Mutating a minibinder against a Nonomuraea TPR repeat protein

A surface that mixes charged and oily side chains poses a chemical problem: a binder must cover the oily patches without leaving buried charges unpaired. The site here, a mostly helical face of a TPR repeat protein from Nonomuraea, is such a surface. All structures and outcomes below were computed rather than measured, so real binding may differ.

Target sequence: MSPQDLFNHGLQEDGRRPREARRWYLLAIESGHQEAARRAAFNLALIEDEDGRIDEARHWYGRAATPRAMFNLGVLEEGCGNAEAARQWYAKAVESGHPEAAPRAMFNLGLMEDRAGHHARARGHYLMAVGSGHEEAATRARANLEALSEHPA

Starting binder, 63 residues: MTEEERESIREVYEAKREKEEENWEESQELLEEAAETGDPEILAEAMRKQRPTDFEDFEEDEE

Each trial mutated the parent sequence, meaning the best binder so far, and was compared with it. Mutated residues belong to the binder, and the partners they touch belong to the target.

Trial 1 made Trp24Lys + Met47Thr + Asp54Trp, in the first helix, second helix and tail loop respectively. The starting binder had no reliable placement on the target, so the old residues had no assignable partners. This form was predicted to grip about as tightly. Its placement stayed uncertain, and the parent was kept.

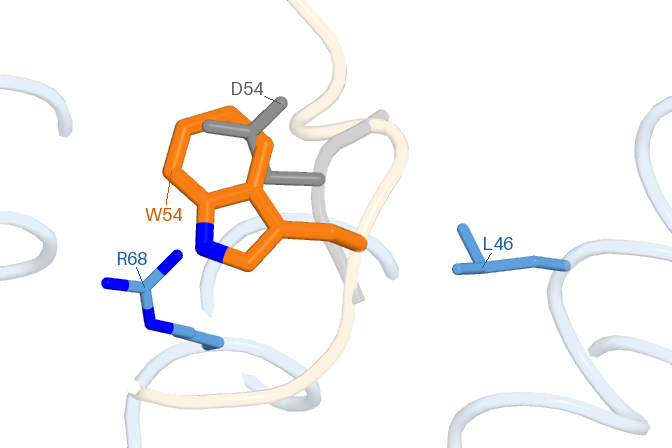
Asp54Trp with target Leu46 and Arg68, with the old side chain gray, the new one orange and target residues blue, as in all close-ups. In every panel, a dashed line is a polar contact in that particular model; the text goes by what most predictions agree on, which may be fewer bonds.

Trial 2 made Glu11Met + Leu43Ser, one in each helix, again without known partners. The pair was predicted to reduce affinity. With neither binder placed reliably, contacts could not explain why.

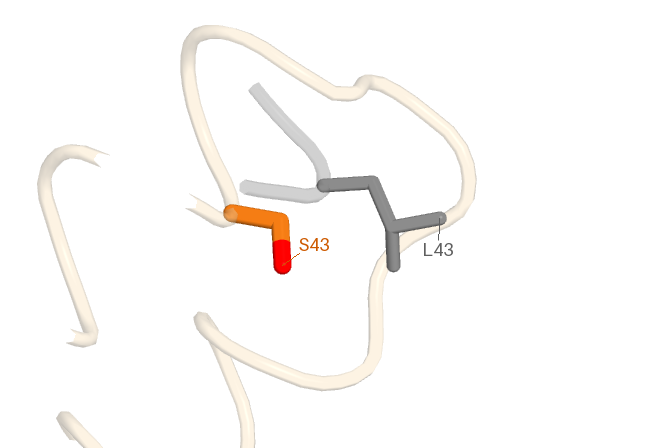
Leu43Ser, with the old binder laid onto the new pose and no target residue near enough to draw.

Trial 3 made Pro52Leu + Thr53Ser + Asp54Phe, where the second helix meets the tail and no contacts were yet defined. With these in place, predicted affinity rose sharply. The binder now had a definite pose: Leu52 lay against Glu50, Ser53 hydrogen-bonded to Arg104, and Phe54 nestled among Phe42, Arg68, Phe71, Glu100, Ala101 and Arg104. A ring probably suited this pocket of aromatics and long side-chain stems, though the three mutations shared the credit. This became the parent sequence.

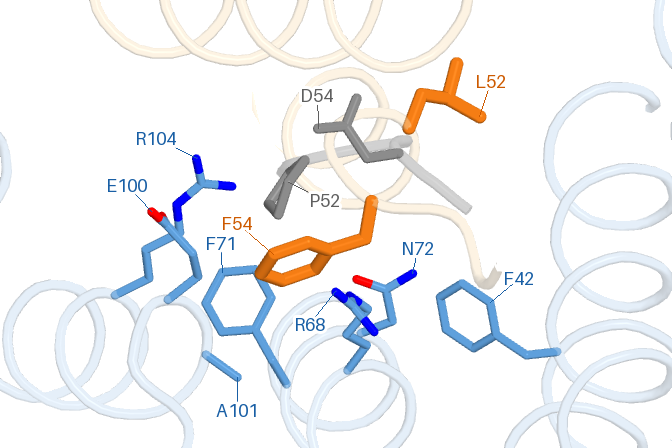
Asp54Phe and Pro52Leu with target Phe42, Arg68, Phe71 and Arg104.

Trial 4 made Leu52Val + Phe54Leu + Glu60Leu. Leu52 had touched Glu50, Phe54 had filled its pocket, and Glu60 in the tail had no lasting partner. The modelled grip was about the same, so the parent stayed. The binder shifted, with Val52 meeting Arg68 and Phe71, and Leu54 making only a backbone hydrogen bond to Arg68. New contacts, including a salt bridge from binder Glu20 to target Arg104, may have offset the missing ring.

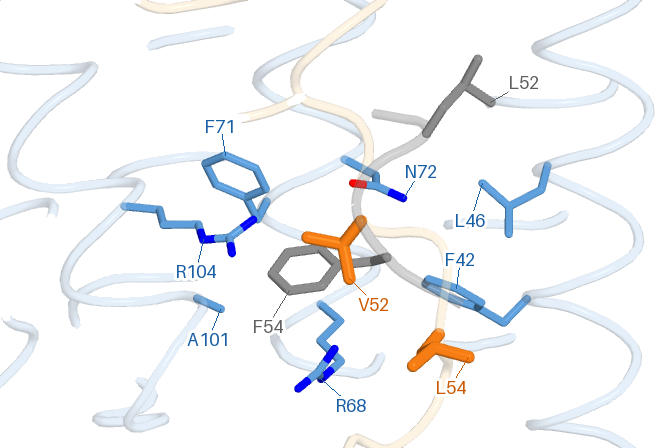
Phe54Leu and Leu52Val with target Phe42, Arg68, Phe71 and Asn72.

Trial 5 made Ser8Asn + Glu56Arg. Ser8 in the first helix had grazed Gln12. Glu56 in the tail had lain against Arg39 and Phe42, paired with Arg68, and hydrogen-bonded to Thr66 and, through its backbone, Asn43. The change was strongly affinity-reducing in the model. Asn8 held no contact, and Arg56 turned to Asp14 and Glu50. Those new salt bridges apparently could not replace an acid seated between two arginines.

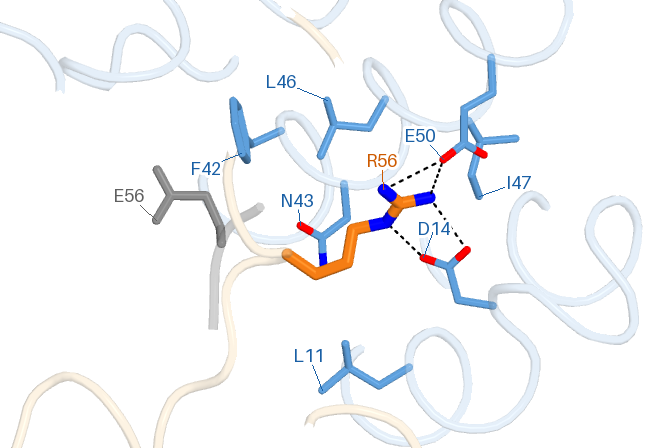
Glu56Arg with target Asp14, Asn43, Leu46 and Glu50.

Trial 6 made Gln28Val + Arg51Phe + Phe58Asp. Gln28 in the first helix had touched Arg140. Arg51 in the second had formed a salt bridge with Asp49 and lain along Asn72, Val75 and Leu76, while Phe58 in the tail had covered Gln4, Phe7, Glu35, Ala36 and Arg39. Predicted affinity fell steeply, and no reliable pose remained. Losing an ion pair while putting a charge on a partly oily patch was a plausible cause.

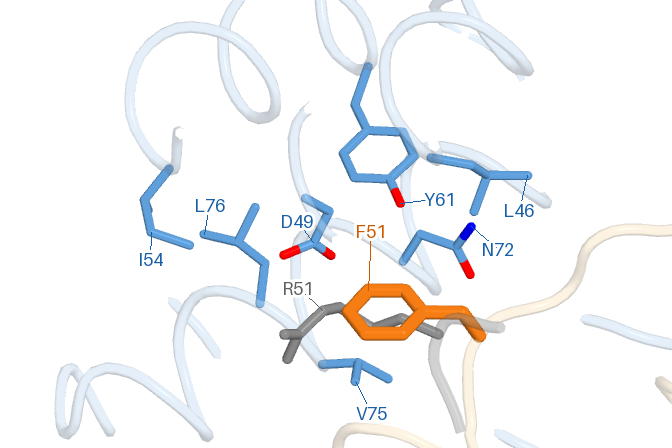
Arg51Phe with target Asp49, Asn72, Val75 and Leu76.

Trial 7 made Gln28Ser + Arg51His + Phe58Met, replacing the same partners of Arg140, Asp49 and the Phe7 patch. This form was expected to grip far less tightly. Ser28 still touched Arg140, but His51 offered Asp49 only a hydrogen bond, and Met58 merely brushed Arg39. These substitutes probably lacked arginine's charge and phenylalanine's broad face.

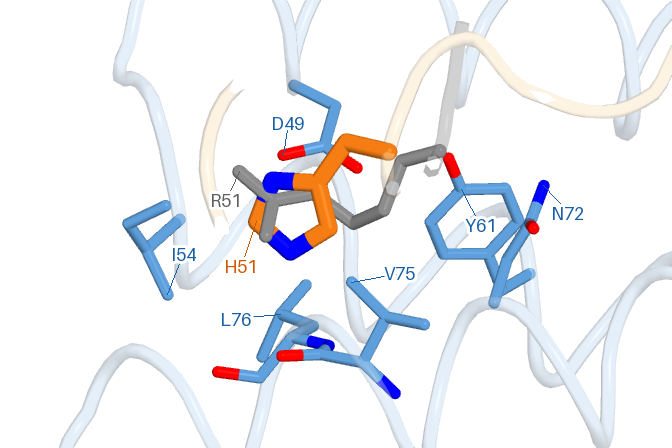
Arg51His with target Asp49, Val75 and Leu76.

Trial 8 made Leu43Asp + Glu56Asn. Leu43 had skimmed Arg115, and Glu56 had paired with Arg68. The variant lowered computed affinity. Asp43 gained a salt bridge to Arg115, but Asn56 lost Arg68 and Thr66, and binder Phe58 left Gln4, Phe7 and Glu35. The shorter, neutral amide seemed to hold the tail less well.

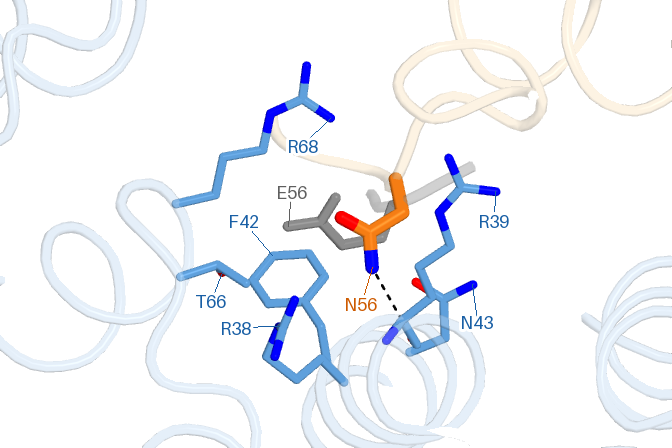
Glu56Asn with target Arg39, Phe42, Thr66 and Arg68.

Trial 9 made Phe54Leu + Glu56Asp, altering the pocket ring and the acid paired with Arg68. With both installed, predicted affinity fell. Leu54 no longer reached Phe42 or Ala101, Asp56 paired with Arg39 instead, and binder Phe58 again left Phe7. Since leucine had been tolerated in trial 4, albeit in a shifted pose, the shortened acid was the likelier cause.

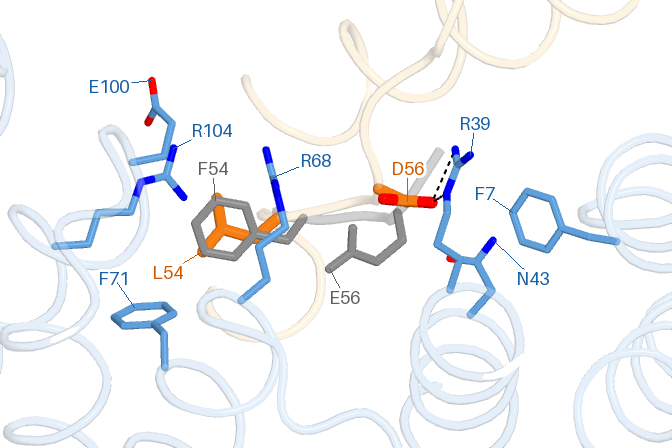
Phe54Leu and Glu56Asp with target Arg39, Arg68, Phe71 and Arg104.

Trial 10 made Arg51Asp + Phe58Trp + Asp61Lys. Arg51 had paired with Asp49, Phe58 had covered the Phe7 patch, and Asp61 in the tail had paired with Arg39 while lying near Glu35. The predicted grip was far weaker, with no dependable pose. Both charge reversals could have turned attraction into repulsion, so the tryptophan could not be judged separately.

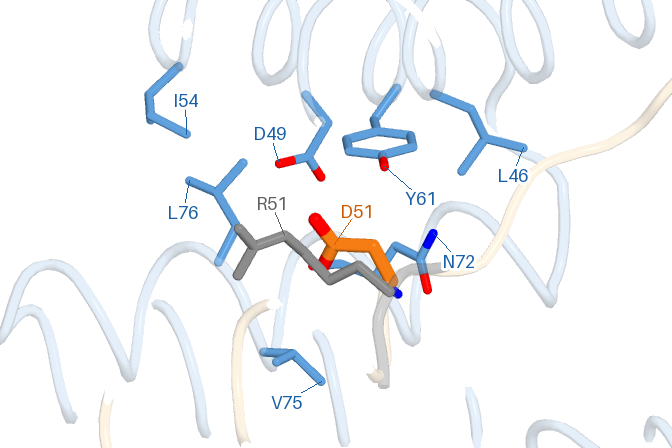
Arg51Asp, laid onto the parent's pose, with target Asp49, Asn72, Val75 and Leu76.

Trial 11 made Gln50Tyr + Leu52Val + Phe54Asp. Gln50 in the second helix had touched Val75 and hydrogen-bonded to Asn108, Leu52 had met Glu50, and Phe54 had occupied the pocket. The combination greatly reduced modelled affinity, and the placement became uncertain. Valine had been tolerated earlier, so suspicion fell on the bulky tyrosine and on burying an acid near target Glu100.

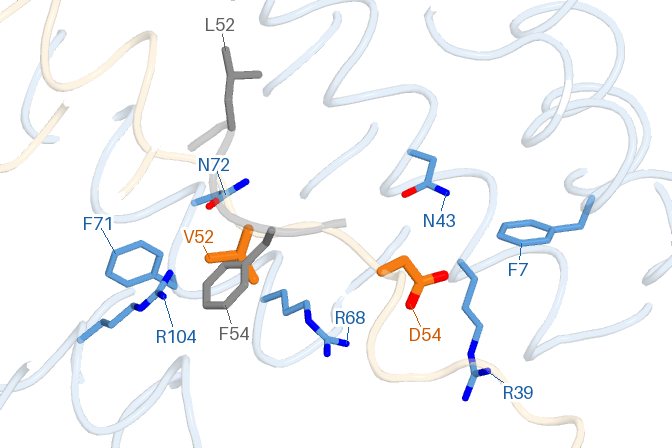
Phe54Asp and Leu52Val, laid onto the parent's pose, with target Arg68, Phe71 and Arg104.

Trial 12 made Asp57Phe + Glu63Asp, both in the tail. Asp57 had hydrogen-bonded to Arg39 through its backbone, and Glu63 had no regular partner. With these substitutions, predicted affinity rose. Phe57 kept the backbone bond and Asp63 remained free, while binder Phe58 gained a backbone hydrogen bond to target Gln4. The tail may have settled better, but the contacts explained little. This became the parent sequence.

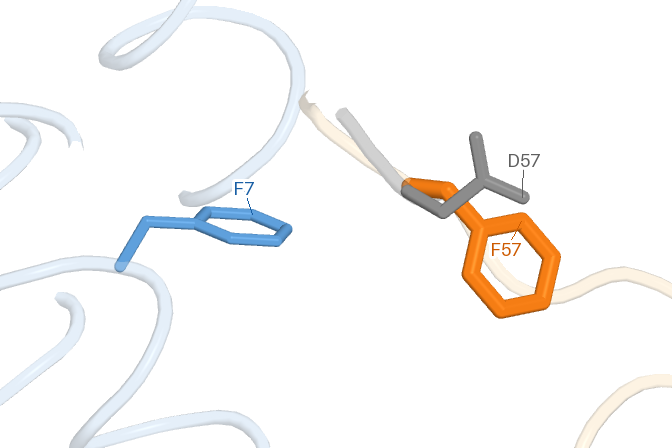
Asp57Phe with target Phe7.

Trial 13 made Gln28Met + Met47Leu + Phe55Pro. Gln28 had hydrogen-bonded to Arg140, Met47 had touched Val75 and Glu78, and Phe55 in the tail had rested on Leu11, Asp14 and Asn43. This form was predicted to grip less tightly. The binder shifted: Met28 reached Phe107 but lost the hydrogen bond, Leu47 kept only Glu78, and Pro55 only Leu11. Binder Trp24 also left Phe71 and Glu136, so several small losses probably added up.

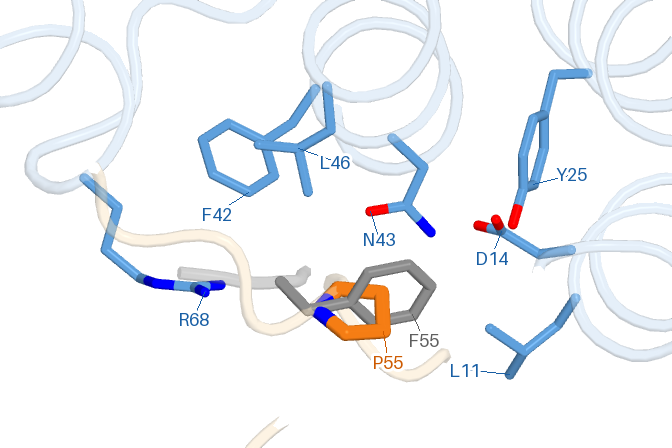
Phe55Pro with target Leu11, Asp14 and Asn43.

Trial 14 made Gln28Ser + Arg51Met, changing the partners of Arg140 and Asp49. The pair was strongly affinity-reducing in the prediction. Ser28 preserved the hydrogen bond to Arg140, and Met51 still lay along Asn72, Val75 and Leu76, but its salt bridge and backbone hydrogen bond were gone. This suggested that oily contact alone was insufficient at position 51.

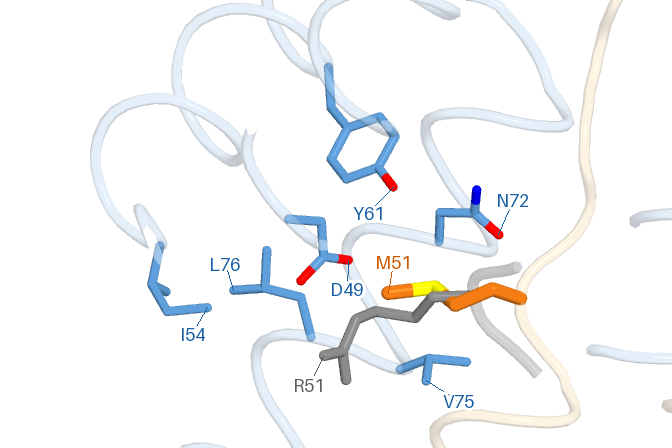
Arg51Met with target Asp49, Asn72, Val75 and Leu76.

Trial 15 made Arg51His + Phe54Gln, replacing Asp49's ionic partner and the pocket ring. Computed affinity dropped sharply. In a shifted pose, His51 hydrogen-bonded to Asp49 but left Val75 and Leu76, and Gln54 touched only Phe42 and Arg68. Both neighboring footholds appeared to have weakened.

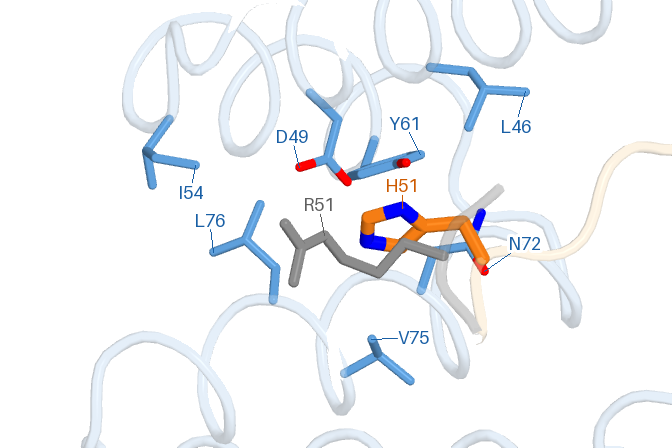
Arg51His with target Leu46, Asp49 and Asn72.

Trial 16 made Gln28Met + Phe55Pro + Glu56Pro. Gln28 had bonded to Arg140, Phe55 had rested on Leu11, Asp14 and Asn43, and Glu56 in this parent had bridged both Arg39 and Arg68. The modelled grip was far looser. Met28 touched Phe107 and Arg140, Pro55 made only a backbone bond to Arg68, and Pro56 lay on Asn43 and Leu46 without salt bridges. Trial 13 had shared two of these mutations and lost less, which pointed toward removal of the acid or the stiffness of consecutive prolines.

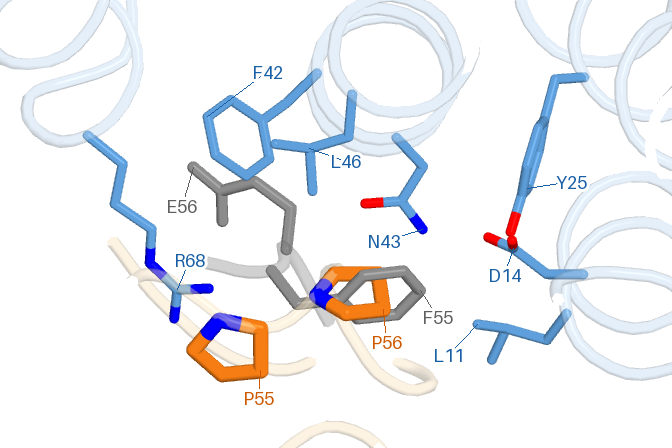
Glu56Pro and Phe55Pro with target Leu11, Asn43, Leu46 and Arg68.

The best design was the one from trial 12, carrying Pro52Leu + Thr53Ser + Asp54Phe + Asp57Phe + Glu63Asp. It was predicted to bind far better than the start, with a confidently modelled interface.

Final binder: MTEEERESIREVYEAKREKEEENWEESQELLEEAAETGDPEILAEAMRKQRLSFFEFFEEDED

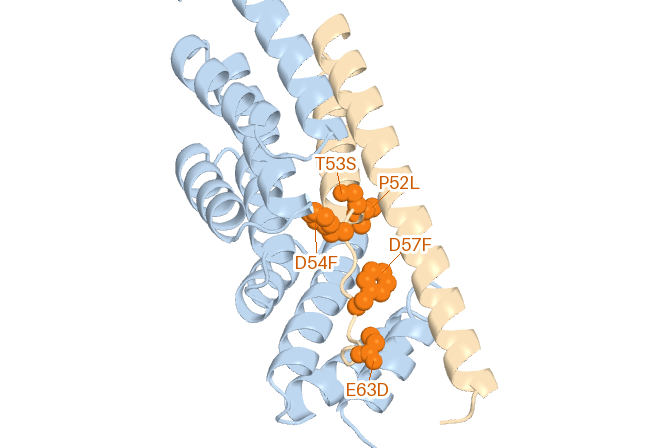
The final complex, with the target pale blue, the binder pale orange and side chains that differ from the start as orange spheres.

The predictions favored an interface centered on the end of the binder's second helix and the adjoining tail, although no mutation was tested alone. Position 51 was best served by arginine, whose charge met target Asp49 while its stem covered Val75 and Leu76. Position 54 suited phenylalanine in the pocket by target Phe42 and Phe71; leucine was tolerated once, and tryptophan gave no gain in the unplaced starting binder. Position 56 favored glutamate, long enough to reach both target Arg39 and Arg68. Phenylalanines at 55 and 58 covered target Leu11 and Phe7, while binder Ser53 and Trp24 added support at target Arg104 and Phe71.

The predictions argued against removing or reversing the charges at 51 and 56, shortening the acid at 56, placing small polar residues at 54 or 58, and putting proline at 55 or 56.